# Tuning a minibinder for FabZ

The target is 3-hydroxyacyl-ACP dehydratase FabZ from Alphaproteobacteria.

Target sequence: MIDIKGIEAVIPHRGDMRMVDEIREYTETSGVGIKYVRPDEFWCAGHFPGNPIMPGVLQIEALAQTACFIVFKQLGTTGKDTLGYFTTMERIKFSHMVKPGDTLELHVEVIAKKMTMYKFRGIALVGGKKVSEATFTAIMN

Starting binder: MTLEDYDELDDLLFELKMAGMNHGKHSPEYKQAKKELKAFAKKHGLKKMDRFIEEFEKNSFFVRN

Here is the predicted structure of the unmutated complex.
Amino acid sequence: MIDIKGIEAVIPHRGDMRMVDEIREYTETSGVGIKYVRPDEFWCAGHFPGNPIMPGVLQIEALAQTACFIVFKQLGTTGKDTLGYFTTMERIKFSHMVKPGDTLELHVEVIAKKMTMYKFRGIALVGGKKVSEATFTAIMN
Amino acid sequence: MTLEDYDELDDLLFELKMAGMNHGKHSPEYKQAKKELKAFAKKHGLKKMDRFIEEFEKNSFFVRN
């Protein structure tokens, strides 16, 4: 299990933009990240009681950050040395709402690789149920 | 915020991400998406949004120059 310090040593995301709190496990082609969804997230209004719901696009961001961690570890590099960016996102589905107090399990797998291009499938779970999924492509230079 | 408000936030964040990815942070598309997101954040009291956008621009792999 890799904590926030270990994550921030590999990927450049910080503060409210970092969407992964732990890397539970990983291989050369797959991994599981953890996001603890907090009541004080930047998308939660702070002045009234409410029923805040995590934007789906931030769930996709969390999957992308988990995938980036795995690829940088496989390549033996970090965000300080490697330029990477995502070029497409597709097959995006949101199945259930995510709320503060939920633990988001971020399952990612490399499904294709050609030279510097990587394609990933990501699936986010809460309590064993799929809440979101996406396929995305990145270039890592 | 209502369910519709959270759907709108999701759309605005998505538009920011897509504009950054496809056009870069200096493009009129990105500047417009950013303006709309900031206006939404002000309307709903999302006080941390400006810092999030700054961090997104600096450190996201979805935002080109």

All structures and binding effects here are predicted by computer, not measured in a laboratory.

## Design 1

Q: What do Phe14Arg in the binder's helix 1 and Asn59Tyr in helix 3 do to the starting design?

A: Predicted binding is much stronger. Phe14 lay against target Val57, which Arg14 only grazes. Tyr59 loses asparagine's backbone hydrogen bond to target His13 but extends its packing from Pro12 and His13 to Arg14 and Met17. The ring may cover this loop better, though either replacement could be responsible. This becomes the working design.

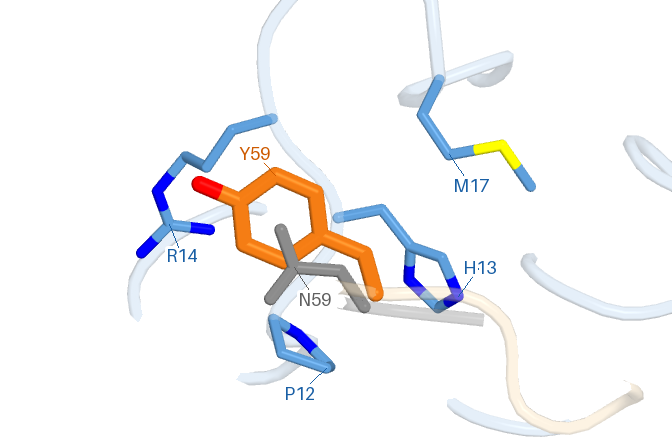
Asn59Tyr, with the old side chain gray, the new one orange, and target Pro12, His13, Arg14 and Met17 blue. In every panel, a dashed line is a polar contact in that particular model; a bond that most other predictions lack is treated as absent in the text.

## Design 2

Q: How do Glu55Asn in helix 3 and Phe61Arg in the following loop fare?

A: The design ranks far lower, with no reliable placement on the target. Glu55 hydrogen-bonded to the backbone of target Asp16 and Met17, while Phe61 met Pro12, Cys68, Phe72, Gly84 and Phe86. Asparagine may be too short, or arginine's charge unwelcome there. Like any design that fails to rank higher, this one is discarded.

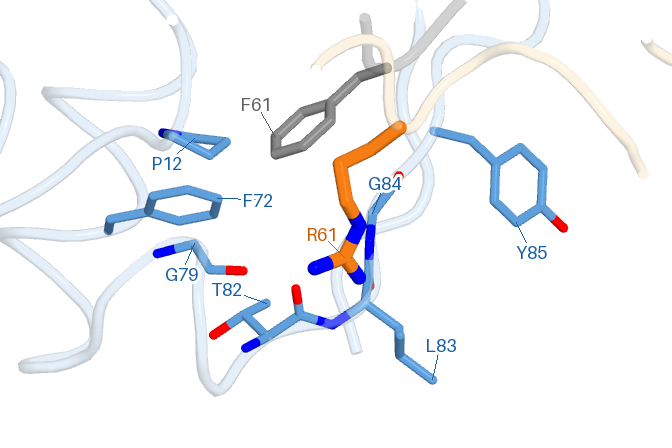
Phe61Arg laid onto the earlier pose, near target Pro12, Phe72, Gly84 and Tyr85.

## Design 3

Q: What about Leu9Arg and Met21His, both in helix 1?

A: The predicted effect is strongly negative, and the binder's position becomes uncertain. Leu9 rested on target Trp43 and Pro55, a nonpolar surface that probably suits a charge poorly. Met21 only brushed the target's Phe86–Thr88 strand, but histidine may share the blame.

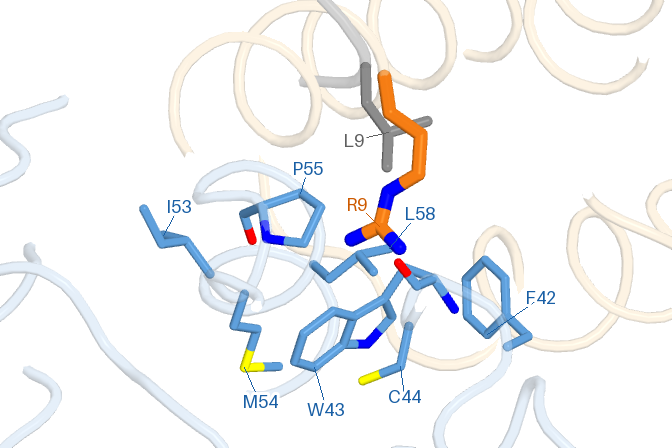
Leu9Arg laid onto the earlier pose, near target Trp43, Pro55 and Leu58.

## Design 4

Q: What follows from Lys17Tyr in helix 1 together with Phe61Gln?

A: The modelled interface improves greatly. Tyr17 trades lysine's salt bridge with target Glu61 for a hydrogen bond, and lies against Val57 and Leu58. Gln61 gives up target Pro12, Cys68 and Phe72, but keeps the backbone pairing with Phe86 and hydrogen-bonds to His13. Binder Ser60 also gains a hydrogen bond to target Glu61. Neutral polar groups seem to suit this region. Both replacements enter the working design.

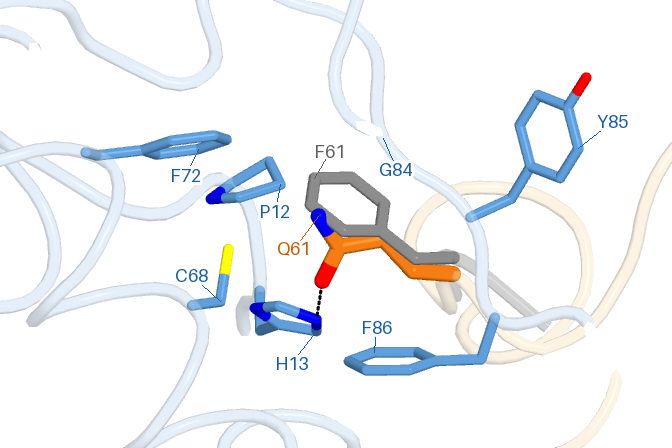
Phe61Gln among target Pro12, His13, Gly84 and Phe86.

## Design 5

Q: Where do Leu13Glu and Met21Leu, in helix 1, leave the ranking?

A: The design ranks far lower. Leu13 sat on target Pro55 and Leu58, whereas Glu13 hydrogen-bonds to His47 as the binder moves. Leu21 keeps target Thr87 and Thr88 but loses Phe86 and Met89. A carboxylate is plausibly pushed off the nonpolar patch.

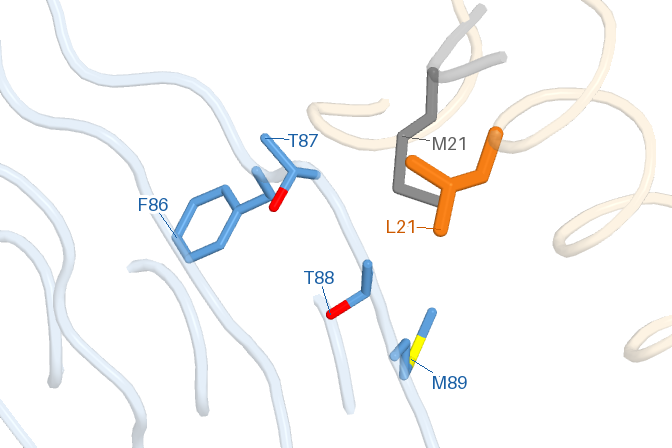
Met21Leu beside target Phe86, Thr87, Thr88 and Met89.

## Design 6

Q: How does the binder respond to Tyr17Phe with Phe52Val in helix 3?

A: Predicted binding is weaker. Phe17 retains tyrosine's packing but lacks the hydroxyl that bonded to target Glu61. Val52 still meets target Asp16, Met17 and Phe42 but no longer reaches Met19. Either loss could matter.

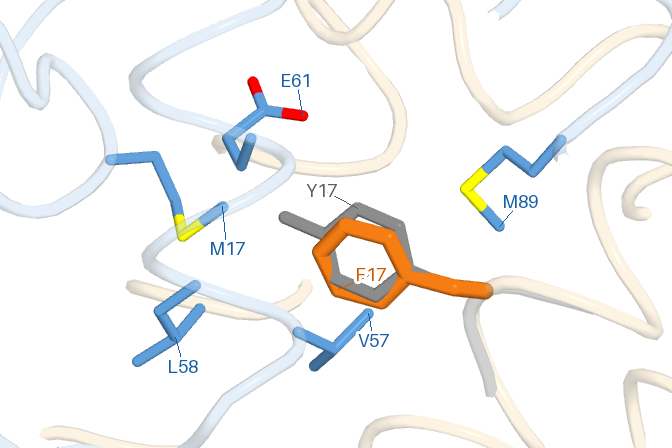
Tyr17Phe near target Val57, Leu58 and Glu61.

## Design 7

Q: And Tyr17Met with Lys48Arg in helix 3?

A: The predicted effect is negative. Binder Met17 touches target Val57 and Met89, abandoning Leu58 and Glu61. Arg48 keeps lysine's contacts with target Asp40 and Phe42 and adds a salt bridge to Asp16, but approaches the like-charged Arg38. As in design 6, the missing tyrosine is a plausible cause.

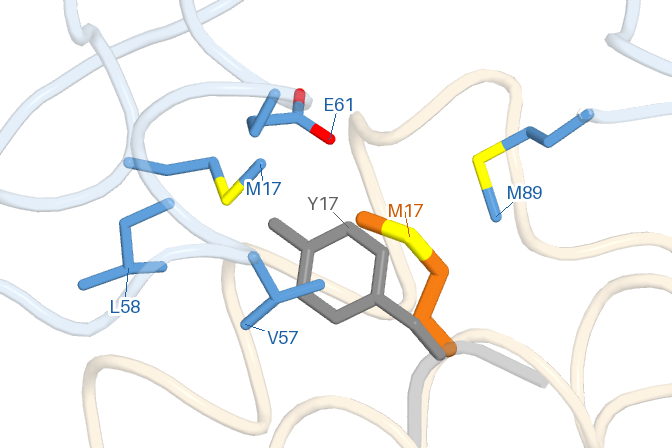
Tyr17Met near target Val57, Leu58, Glu61 and Met89.

## Design 8

Q: What happens with Tyr6Arg and Met21Tyr in helix 1?

A: The modelled interface deteriorates sharply. Arg6 hydrogen-bonds to the target backbone at Asn51 instead of Ala45, keeping Ile53 but losing Pro52. Tyr21 touches only target Phe86, where methionine spanned Phe86 to Met89, and binder Tyr17 loses its hydrogen bond. The rigid ring at 21 may fit the strand poorly.

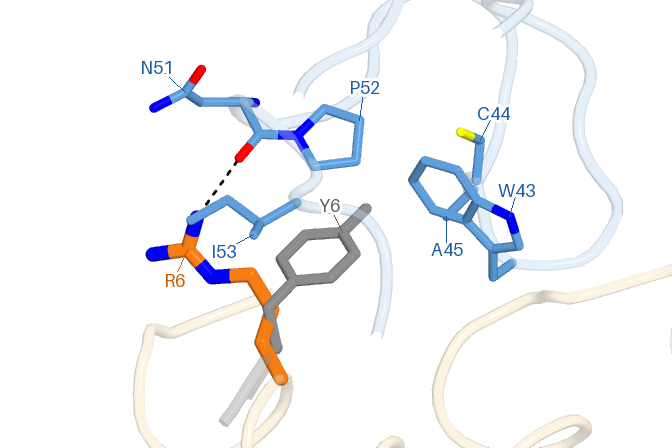
Tyr6Arg near target Ala45, Asn51, Pro52 and Ile53.

## Design 9

Q: What is the effect of Arg14Gln with Phe62Ile in the final loop?

A: The design ranks lower. Position 14 skims target Val57 with either side chain. Phe62 contacted target Glu61, Ala64, Phe86 and Met89, but Ile62 reaches only Phe86, and binder Ser60 loses its hydrogen bond. Isoleucine probably underfills the site.

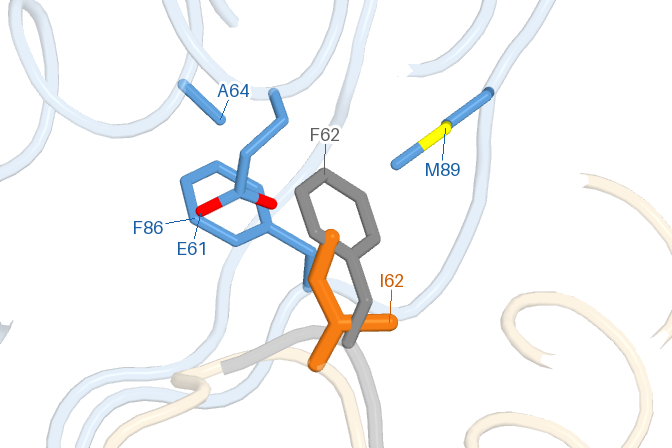
Phe62Ile among target Glu61, Ala64, Phe86 and Met89.

## Design 10

Q: How do Tyr6Asn and Met18Phe, in helix 1, compare?

A: Predicted binding is essentially unchanged, so the working design stays. Like Arg6, Asn6 switches its hydrogen bond to the backbone of target Asn51 and loses Pro52. Phe18 settles against target Met89, which methionine scarcely reached. Either position 6 is somewhat forgiving or the replacements offset each other.

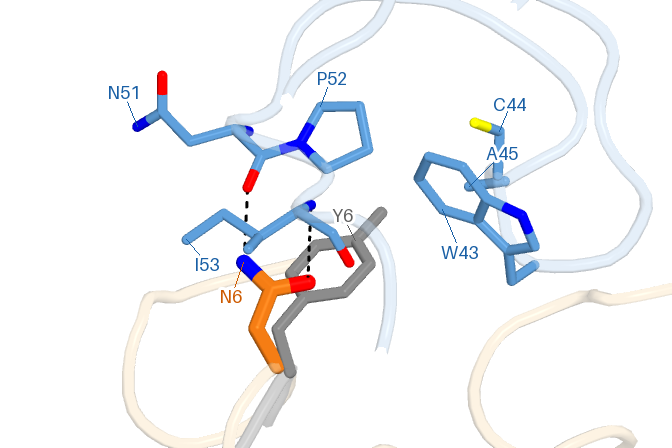
Tyr6Asn near target Ala45, Asn51, Pro52 and Ile53.

## Design 11

Q: What if Leu13Glu comes with Glu55Asp?

A: The predicted effect is strongly negative. Again the binder repositions, and Glu13 leaves target Pro55 and Leu58 for His47. The shorter Asp55 loses the backbone hydrogen bonds to target Asp16 and Met17 and meets Phe42 instead. The repeated movement points toward Glu13.

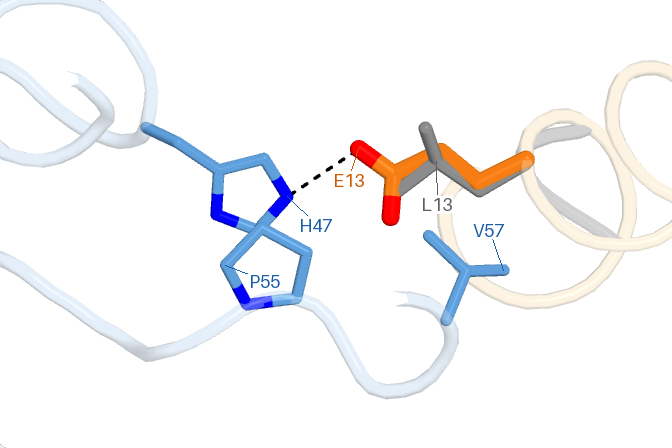
Leu13Glu with the old binder laid onto the new pose, near target His47, Pro55 and Val57.

## Design 12

Q: And if Met21Leu comes with Leu3Arg in helix 1?

A: The design ranks about level and is not kept. Arg3 retains target Met97 and adds Ile53, while Leu21 holds only Thr87 of the strand. Unless arginine is compensating, leucine costs little here, which further implicates Glu13 in design 5.

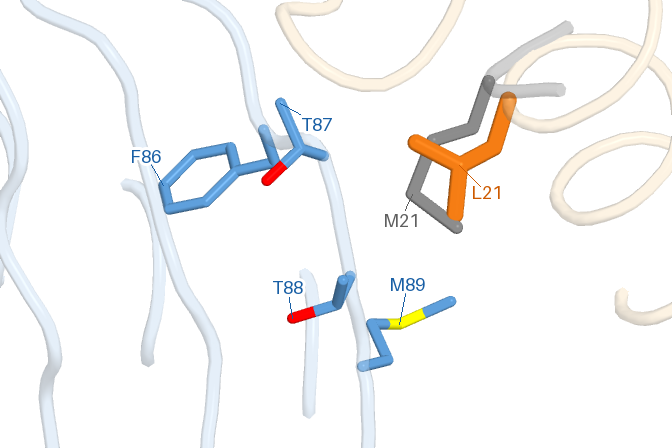
Met21Leu beside target Phe86, Thr87, Thr88 and Met89.

## Design 13

Q: What comes of Leu46Met, in the loop before helix 3, with Phe62Tyr?

A: Predicted binding is much weaker. Met46 keeps target Ala45 and adds Trp43. Tyr62 retains target Phe86 and Met89 but loses Glu61 and Ala64. The site may have no room for a hydroxyl, suggesting, with design 9, a close fit around phenylalanine.

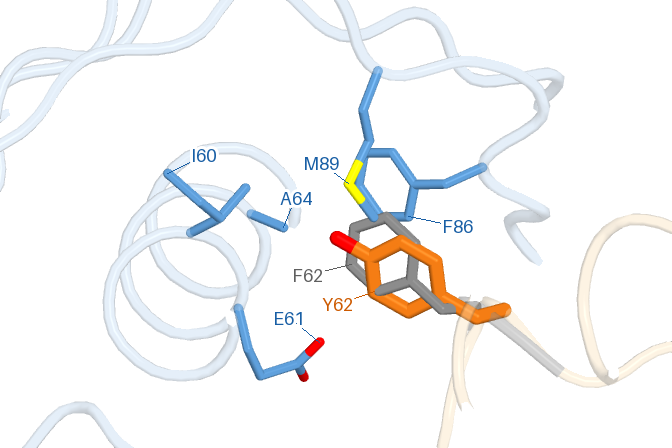
Phe62Tyr among target Glu61, Ala64, Phe86 and Met89.

## Design 14

Q: How do Tyr6Trp and Gln61Pro turn out?

A: The modelled interface deteriorates markedly. Trp6 adds target Trp43 but loses the hydrogen bond to Ala45, and binder Leu9 loses touch with Trp43. Pro61 preserves the backbone bond with target Phe86, but not the Gly84 contact or the hydrogen bond to His13. The lost polar contacts may outweigh the added bulk.

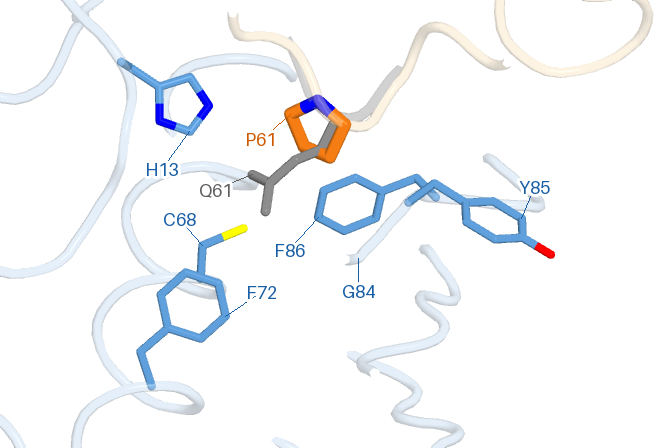
Gln61Pro near target His13, Gly84 and Phe86.

## Design 15

Q: What do Leu9Asn and Gln61Lys do?

A: The design ranks far lower. The binder sits differently, with Asn9 leaving target Trp43 and Pro55 for His47 and Phe48. Lys61 finds no consistent partner, losing even the pairing with target Phe86. This echoes the polar replacement at 9 in design 3 and the positive charge at 61 in design 2.

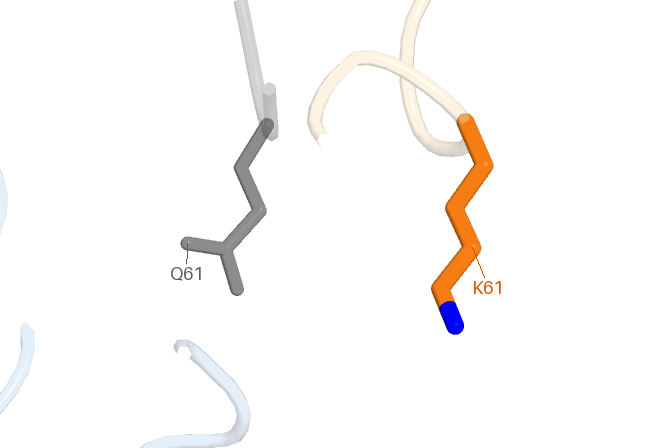
Gln61Lys with the old binder laid onto the new pose, and no target residue close enough to draw.

## Design 16

Q: What about Phe52Tyr with Ser60Ile in the final loop?

A: The predicted effect is strongly negative, and no dependable binding arrangement emerges. Phe52 nestled against target Asp16, Met17, Met19 and Phe42, where a hydroxyl might crowd. Isoleucine cannot supply serine's side-chain hydrogen bond to target Glu61. Either could be disruptive.

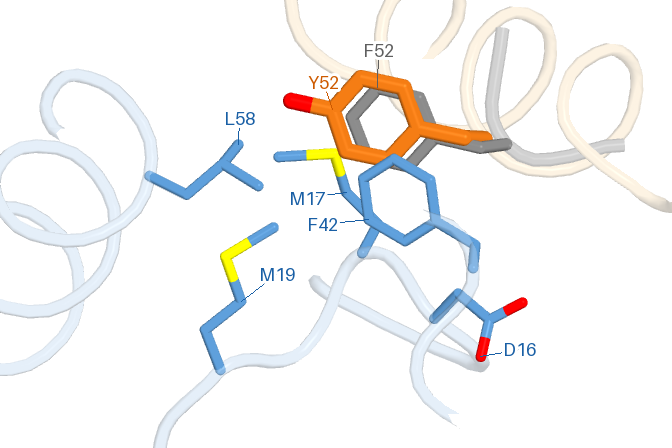
Phe52Tyr laid onto the earlier pose, near target Asp16, Met17, Met19 and Phe42.

## Design 17

Q: How does Tyr6Trp fare alongside Leu9Tyr?

A: Predicted binding is weaker. Trp6 again gains target Trp43 and loses the Ala45 hydrogen bond. Tyr9 keeps target Trp43 but loses Pro55. These large rings may compete for space.

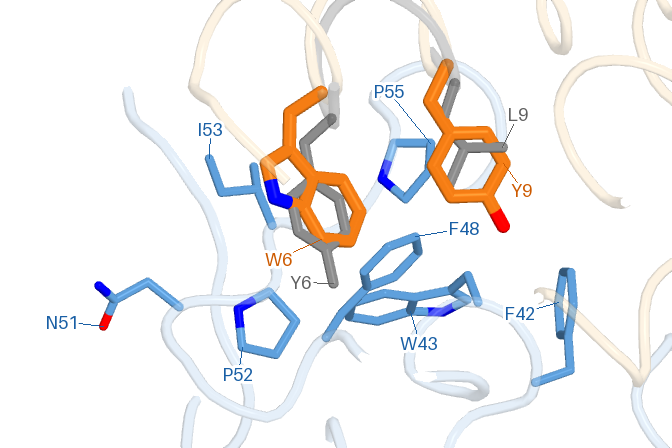
Tyr6Trp and Leu9Tyr near target Trp43, Pro52, Ile53 and Pro55.

## Design 18

Q: What results from Tyr6Phe and Phe52Leu?

A: The design ranks far lower and cannot be placed with confidence. Phe6 lacks the hydroxyl for bonding to target Ala45, and Leu52 removes the ring beside target Met19 and Phe42. Since design 10 tolerated losing the Ala45 bond, Leu52 is the likelier cause.

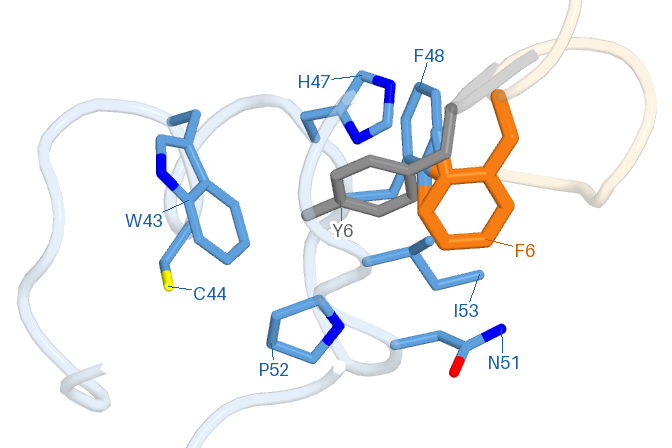
Tyr6Phe near target Trp43, Pro52 and Ile53.

## Design 19

Q: What happens when Phe52Leu is paired with Lys48Gln?

A: The predicted effect is again strongly negative, with no trustworthy model of the complex. Lys48 hydrogen-bonded to the backbone of target Asp40 and, like Phe52, leaned on Phe42. The shared Leu52 is the natural suspect, although the contacts do not explain why the smaller valine in design 6 did less harm.

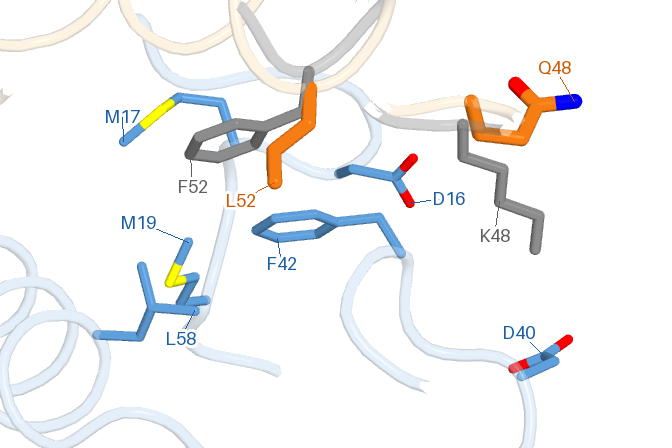
Phe52Leu and Lys48Gln laid onto the earlier pose, near target Met17, Met19, Asp40 and Phe42.

## The final design

Design 4 is the best overall, carrying Phe14Arg, Lys17Tyr, Asn59Tyr and Phe61Gln. It ranks far higher than the start, and its interface is predicted with confidence.

Final sequence: MTLEDYDELDDLLRELYMAGMNHGKHSPEYKQAKKELKAFAKKHGLKKMDRFIEEFEKYSQFVRN

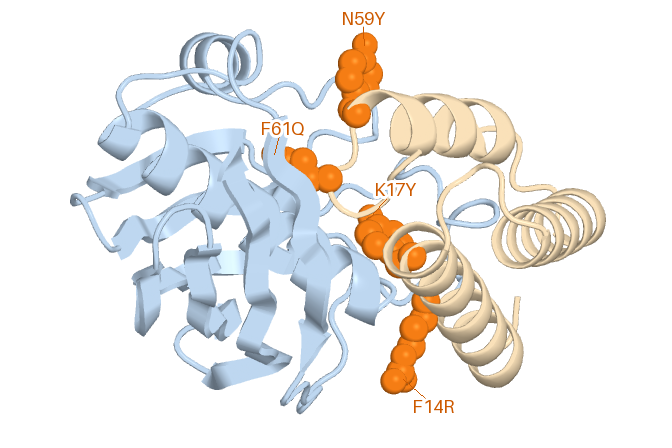
The final complex, with the target pale blue, the binder pale orange and the side chains that differ from the start as orange spheres.

## What FabZ wants from a binder

Because replacements came in pairs, these preferences are inferences. In helix 1, the predictions favor leucines at 9 and 13 over the target's nonpolar Trp43, Pro55 and Leu58. They also favor Tyr17, which combines packing on target Val57 and Leu58 with a hydrogen bond to Glu61.

In helix 3, they favor Phe52 against target Met17, Met19 and Phe42, Glu55 reaching the backbone of target Asp16 and Met17, and Tyr59 covering the target's His13–Met17 loop. The binder's final loop does best with a small, polar Ser60, a neutral Gln61 bonding to target His13 and Phe86, and Phe62 beside target Ala64 and Met89.

Binder positions 3, 6, 18 and 21 accept some change, though designs with tryptophan at 6 or a ring at 21 rank lower. The predictions argue against polar or charged side chains at 9, glutamate at 13, a shorter side chain at 55, positive charge or proline at 61, and smaller or hydroxyl-bearing substitutes for the phenylalanines at 52 and 62.